# Interface review of a minibinder against a Streptomyces DUF4333 protein

This site on a DUF4333 domain-containing protein from Streptomyces posed a mixed chemical problem. Aliphatic and aromatic side chains lay among acidic ones, spread over helix, loops and strands. A binder had to cover nonpolar surface without stripping water from charged groups that it could not pair.

Target sequence: MGDETVPQRKPAKTRPWTWVWATALMTVVCGGPMALLAWGAAAWDGIGEPKPADCAEVMTFARGTLPADARDARCTAAHWQETQVVAEFRTDRAGVGAWLAATCPAGEPAYSCEVNVCVRASYDEVLFVDVTIAYEDGETALVRVEAFDL

Starting binder, a two-helix design of 66 residues: SLLKENIKILQGNLSIFQEIKVELEEALASASSGEEAAAIAKALRVTIDFIENLEGQIARKQSYLQ

In silico complex, binder last:
């Protein structure tokens, strides 16, 4: 196939800068809904996701304290419309009942319990605390404290 | 009660995001390019995760009403 000369006249009707502006305008008009969807998704990505938090602050929020022998503690907080916190730790099974009675004196048995102990407390209809205790072996209790406010 | 009112607000928000999910699903089905489909699928995944979080919050709070 030979060399073919491309007609120059077609590009002469439109300057290259005009195409840049036209493309930009069409991107704004036609791409706006897609950008809003992507921006909206990015804006709520991670909202309500639990993040690591200080266990002393979490337990104070739940109106309790960690037992002195707490170990393997992991605490998180999530902030959206309300604050939600979780503390999970291990403690000696022998002392966990006394700790629970001290930490959650208004606690009542939960409606459904899939572990060994489940209690709930509410304070002034604005703070709700859920404590679950699962016995892992003869000596260790896995405690989960979950609380939220309104 | 304050808890019941909070749950109603969350249920309203859930309904709104479920509608957004449907719109994203329809947009994904109508996507004309791989780039467009990928952007919509990412928004859809984030929206689904948010809906699941909201459903979990509602279920937990409803359990306190007994």

All structures and outcomes described here were computed, and none came from an assay. Each variant was made from the best design so far, called the incumbent, and compared with it.

## Along the binder's helices

The first variant carried L3->D/V46->L/R60->K. The starting design had no dependable placement on the target, so none of its residues had assignable contacts. The variant was predicted to be a poorer binder than the incumbent. It also lacked a settled position, leaving no structural explanation for the decline.

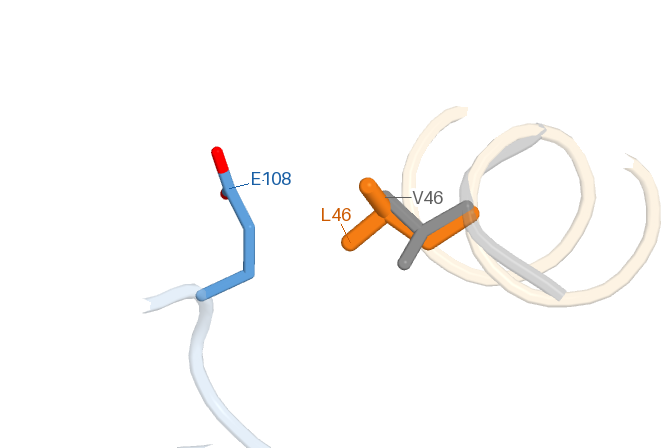
V46->L near target E108, with the old binder overlaid on the new pose, the old side chain in gray, the new in orange and target residues in blue. Each close-up shows one of several predicted models, with close polar atoms joined by dashes; some don't hold up in repeat predictions, and the text doesn't count them.

L2->K/V46->A replaced two aliphatic residues with no known partners. Applied to the incumbent, the pair was computed to be binding-neutral. Binder K2 grazed target E125, V126 and L150, while binder A46 rested against target D45. These contacts were perhaps too light to matter, and neither substitution was kept.

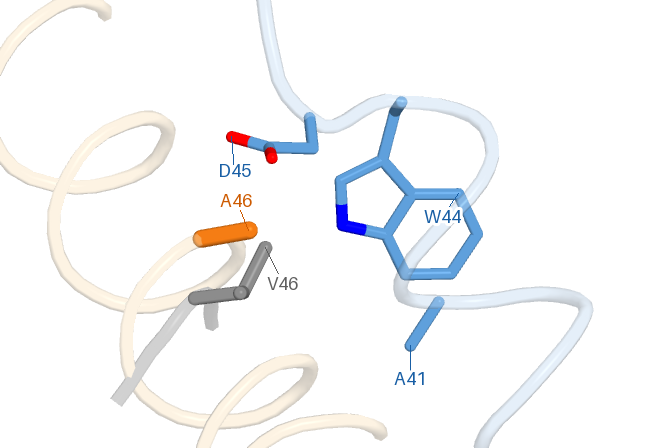
V46->A beside target A41, W44 and D45.

I9->M/R60->S/K61->L altered the first helix and removed two positive charges from the second. The combination was predicted to be detrimental to binding. No reliable arrangement emerged. Losing basic residues could be costly against an acidic site, but no contacts supported that inference.

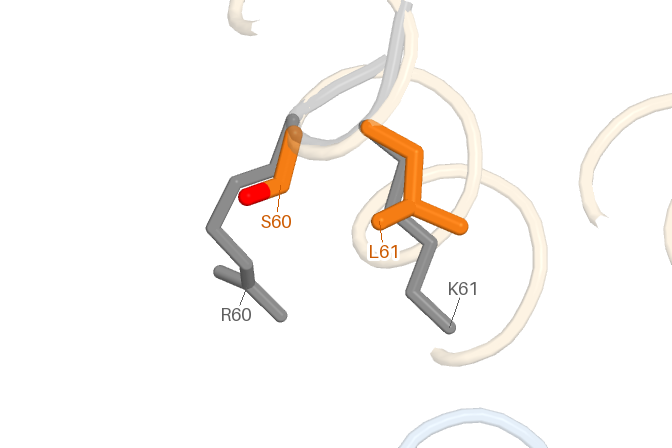
R60->S/K61->L, with the old binder overlaid on the new pose and no target residue near enough to draw.

F50->M exchanged an aromatic ring in the second helix for a flexible thioether. The modelled complex was likely no tighter or looser than the incumbent's. Its geometry remained uncertain, so the result said little about either side chain.

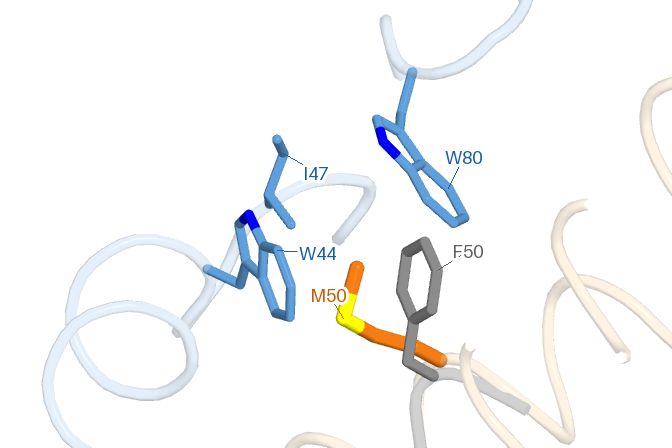
F50->M with target W44, I47 and W80.

L24->E/R60->Q added an acid to the first helix and took a base from the second. The target was predicted to associate less readily with this variant. Contacts again could not be assigned, although a more negative binder might suit the site's carboxylates poorly.

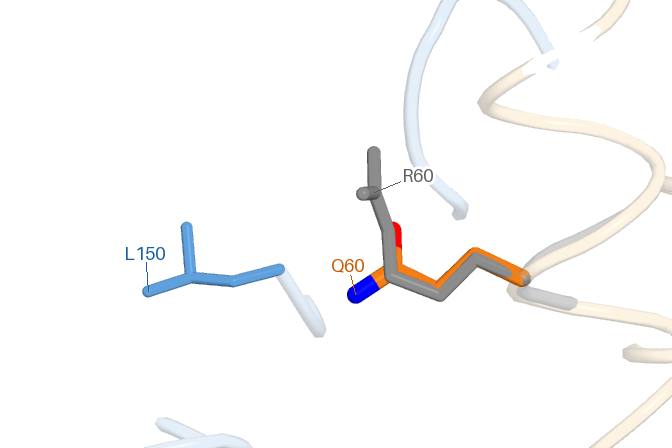
R60->Q near target L150, with the old binder superimposed on the new pose.

## The binder's termini and mid-helix positions

The next variant combined F50->M/Y64->K, removing two aromatic rings whose partners were unknown. Its predicted hold on the target was looser, and its position stayed unresolved. Since F50->M alone had been neutral, the lysine was the likelier cause, by itself or together with the methionine.

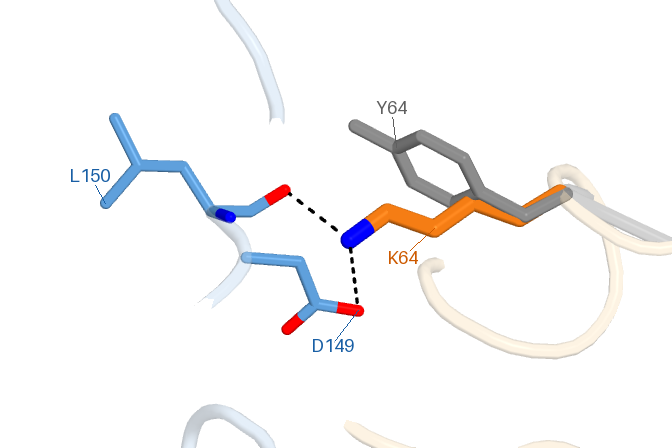
Y64->K near target D149 and L150, with the old binder overlaid on the new pose.

I9->L/A43->Q shifted a side-chain branch in the first helix and added an amide to the second. Predicted binding was on par with the incumbent's. The variant found no well-defined seat on the target and was set aside.

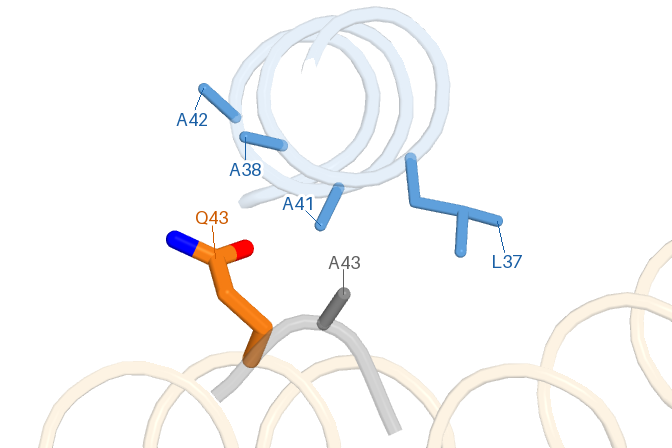
A43->Q with target L37, A38, A41 and A42.

E19->S/Q57->R/Y64->F made the binder more positive and removed the tyrosine's hydroxyl. In the calculation, this neither favored nor disfavored binding. Placement was still ambiguous, suggesting that a more positive net charge was not enough to dock the binder.

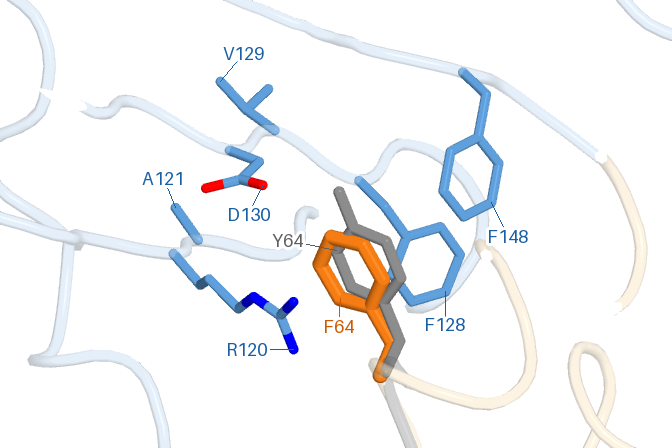
Y64->F among target R120, A121, F128, V129, D130 and F148, with the old binder superimposed on the new pose.

L2->H put an imidazole in place of a leucine near the binder's amino terminus. It was predicted to be neutral for binding. No trustworthy contacts appeared, and the starting design remained the incumbent.

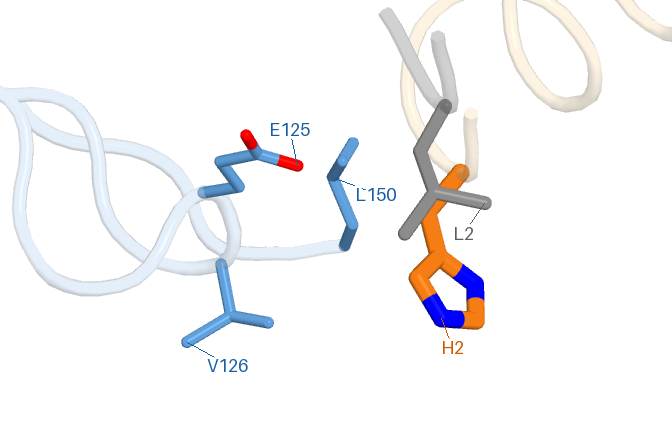
L2->H with target E125, V126 and L150.

Y64->W put an indole in place of a phenol near the carboxyl terminus, where the tyrosine had no assignable partners. The complex was predicted to be far tighter, and this variant became the incumbent. The binder now took a defined position, with its W64 lying against target R120, A121, F128, V129 and F148.

This substitution was made alone, so the gain belonged to it. The broad indole probably covered this patch of strands more fully than a single ring could, meeting both phenylalanines and the arginine. That reading also fitted the lack of gain in the variants carrying phenylalanine or lysine here.

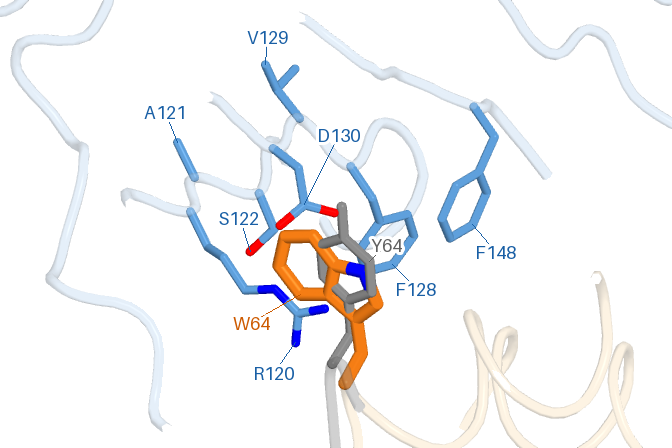
Y64->W among target R120, A121, S122, F128, V129, D130 and F148.

## The target's helix and neighboring loops

In A39->I/Q57->M, the binder's original alanine had no lasting contact, and its glutamine only brushed target W80, E82 and Q84. The target was predicted to associate more readily with this variant, and both substitutions were carried forward.

Binder I39 sat against target M34, L37 and A38, while binder M57 lay along target W80, Q81 and E82. Elsewhere, binder N13 gained a hydrogen bond to target Q81, and binder F17 and K42 met target W80 and D45, respectively. Binder F17 and I20 left target W44, and binder A27 left target M34. Better nonpolar coverage of two separate patches was a plausible reason, but the contributions could not be separated.

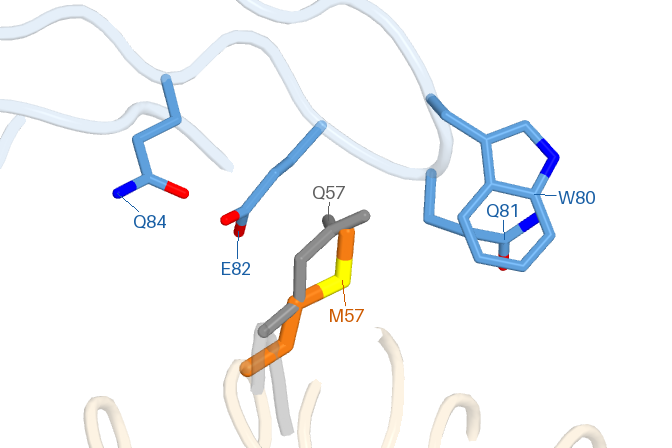
Q57->M with target W80, Q81, E82 and Q84.

F50->K/K61->R changed two interface residues. Binder F50 had nestled against target W44, I47 and W80, while binder K61 had formed a salt bridge with target E82 and leaned on F148. The computed hold on the target was looser.

The new K50 still touched target W44 and hydrogen-bonded to the backbone of W44 and I47, but no longer reached W80. The new R61 retained target F148 and traded the salt bridge for a hydrogen bond to Q84. Binder R60 gained a salt bridge to target D130 and a hydrogen bond to the backbone of E146. Meanwhile, binder F17 moved from target W80 to W44, and binder N13 and I39 lost target Q81 and L37, respectively. The added polar bonds probably failed to repay the lost packing and the cost of putting a charge among nonpolar groups, though neither substitution was tested alone.

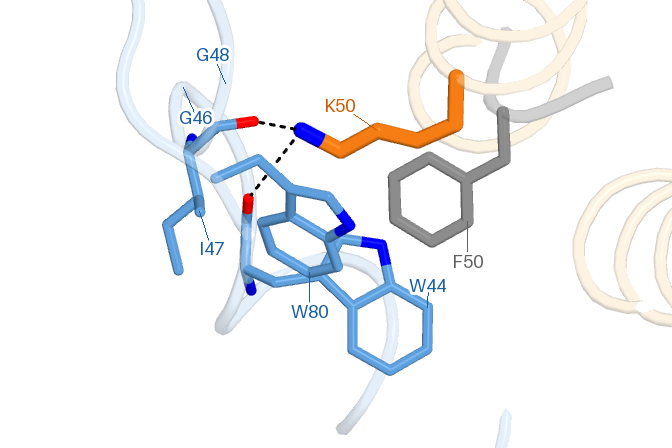
F50->K with target W44, G46, I47, G48 and W80.

In I20->L/E35->S/N53->M, only the asparagine had steadily engaged the target, hydrogen-bonding to the backbone of G48 and touching W80. The variant was expected to bind about as well as the incumbent and was not kept. Binder L20 and S35 made no persistent contact. Binder M53 lay against target G48 and W80 without the hydrogen bond, and binder F17 lost W80, so gains and losses may have cancelled.

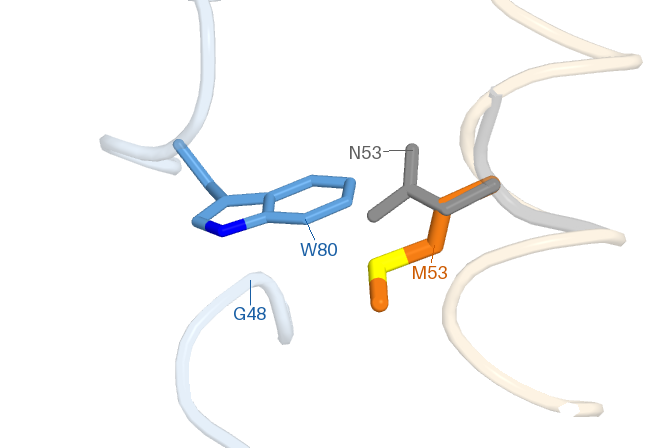
N53->M beside target G48 and W80.

## The strand patch, the loops and the periphery

F17->I/W64->S replaced the binder phenylalanine that touched target W80 and the tryptophan that covered target R120, A121, F128, V129 and F148. Applied to the incumbent, the pair was predicted to disfavor binding strongly. The binder no longer had a dependable position. Given the earlier effect of Y64->W alone, losing the indole was probably the main cause, although F17->I may have contributed.

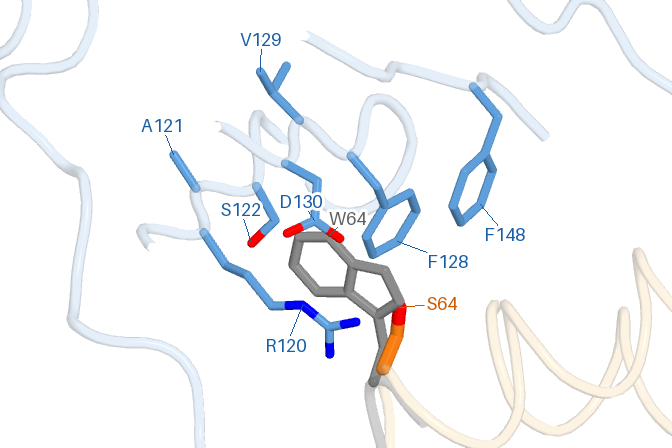
W64->S among target R120, A121, S122, F128, V129, D130 and F148, with the variant overlaid on the earlier design's pose.

E55->N removed a charge from a binder residue with no regular target partner. It was predicted to be neutral for binding and was not retained. The asparagine likewise made no lasting contact, which probably explained the indifference.

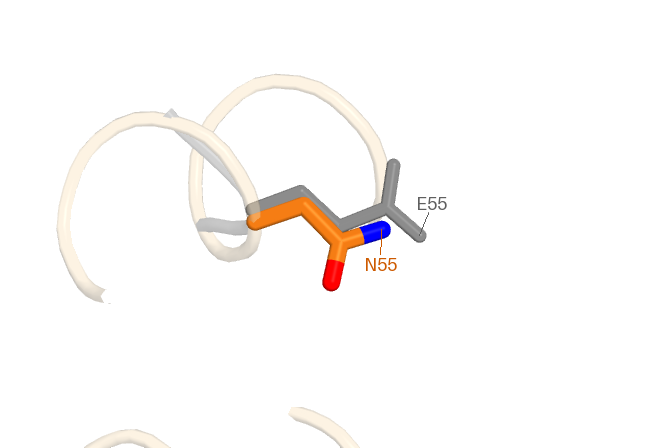
E55->N, with no target residue near enough to draw.

In E19->S/A27->L/N53->M, the glutamate and alanine had no stable contacts, while the asparagine had bonded to the backbone of target G48 and touched W80. The modelled complex was likely tighter than the incumbent's, and all three substitutions were carried forward.

Binder S19 had no steady partner, L27 just reached target L37, and binder M53 again lay on target G48 and W80. Binder F50 lost target I47, and binder R60 lost its hydrogen bond and packing with target Q84. The contacts did not clearly explain the gain. N53->M and E19->S had each appeared in a neutral variant, and A27->L was never isolated, so none could take the credit.

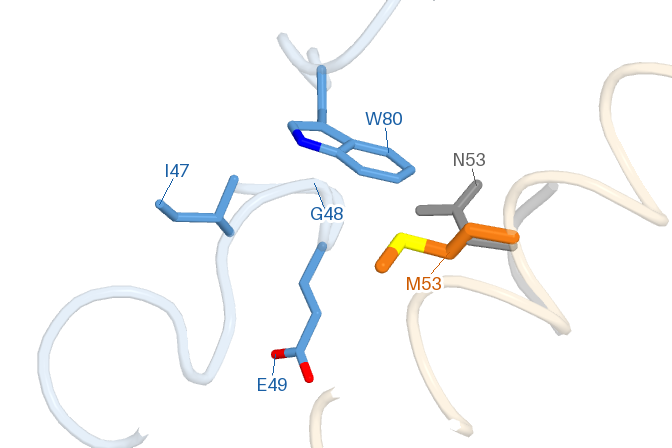
N53->M with target I47, G48, E49 and W80.

N13->Q/M53->S lengthened the binder amide that hydrogen-bonded to target Q81 and shortened the side chain covering target G48 and W80. The target was predicted to associate less readily with this variant. Binder Q13 preserved the hydrogen bond, while S53 kept target W80 but lost G48. Binder F17 also left target W80, although binder R60 regained its hydrogen bond to target Q84. Thinner coverage around W80 was a reasonable explanation, but a cost from the longer amide could not be excluded.

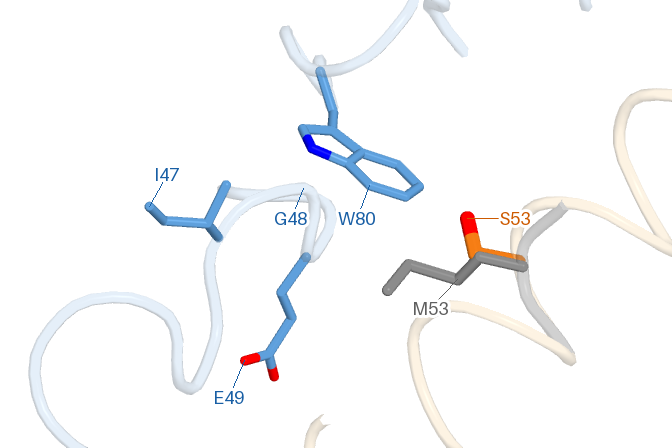
M53->S with target I47, G48, E49 and W80.

## The whole interface

The best design overall carried E19->S/A27->L/A39->I/N53->M/Q57->M/Y64->W. It had a well-defined modelled interface and was predicted to bind far better than the starting design.

Final sequence: SLLKENIKILQGNLSIFQSIKVELEELLASASSGEEAAIIAKALRVTIDFIEMLEGMIARKQSWLQ

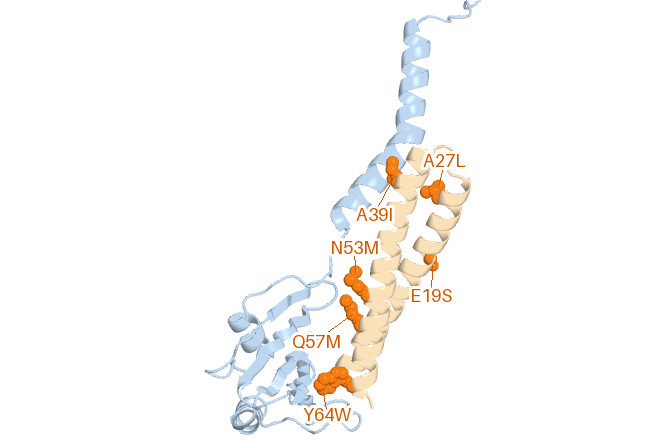
The final complex, with the target in pale blue, the binder in pale orange and side chains that differ from the start as orange spheres.

Above all, the predictions favored tryptophan at binder position 64, against the target strands bearing R120, F128 and F148. With less certainty about individual residues, they also favored a nonpolar stripe along the second helix. This placed a branched aliphatic at position 39 against target M34, L37 and A38, phenylalanine at 50 against W44 and W80, and methionines at 53 and 57 around W80. Binder F17 and L54 added to the cover over that tryptophan.

Polar contacts flanked the stripe in the favored model. Binder K42 paired with target D45, binder R60 and K61 paired with target E82, and binder N13 and S63 hydrogen-bonded to target Q81 and R120, respectively. Binder D49 sat close to target D45, a possible repulsion that no variant addressed.

The predictions argued against small or charged residues at position 64, lysine at 50, serine at 53 and replacement of the basic pair at 60 and 61, although each warning came from combined substitutions. They favored a large aromatic anchor on the strands, nonpolar coverage across the target's helix and loops, and basic side chains placed beside its acids.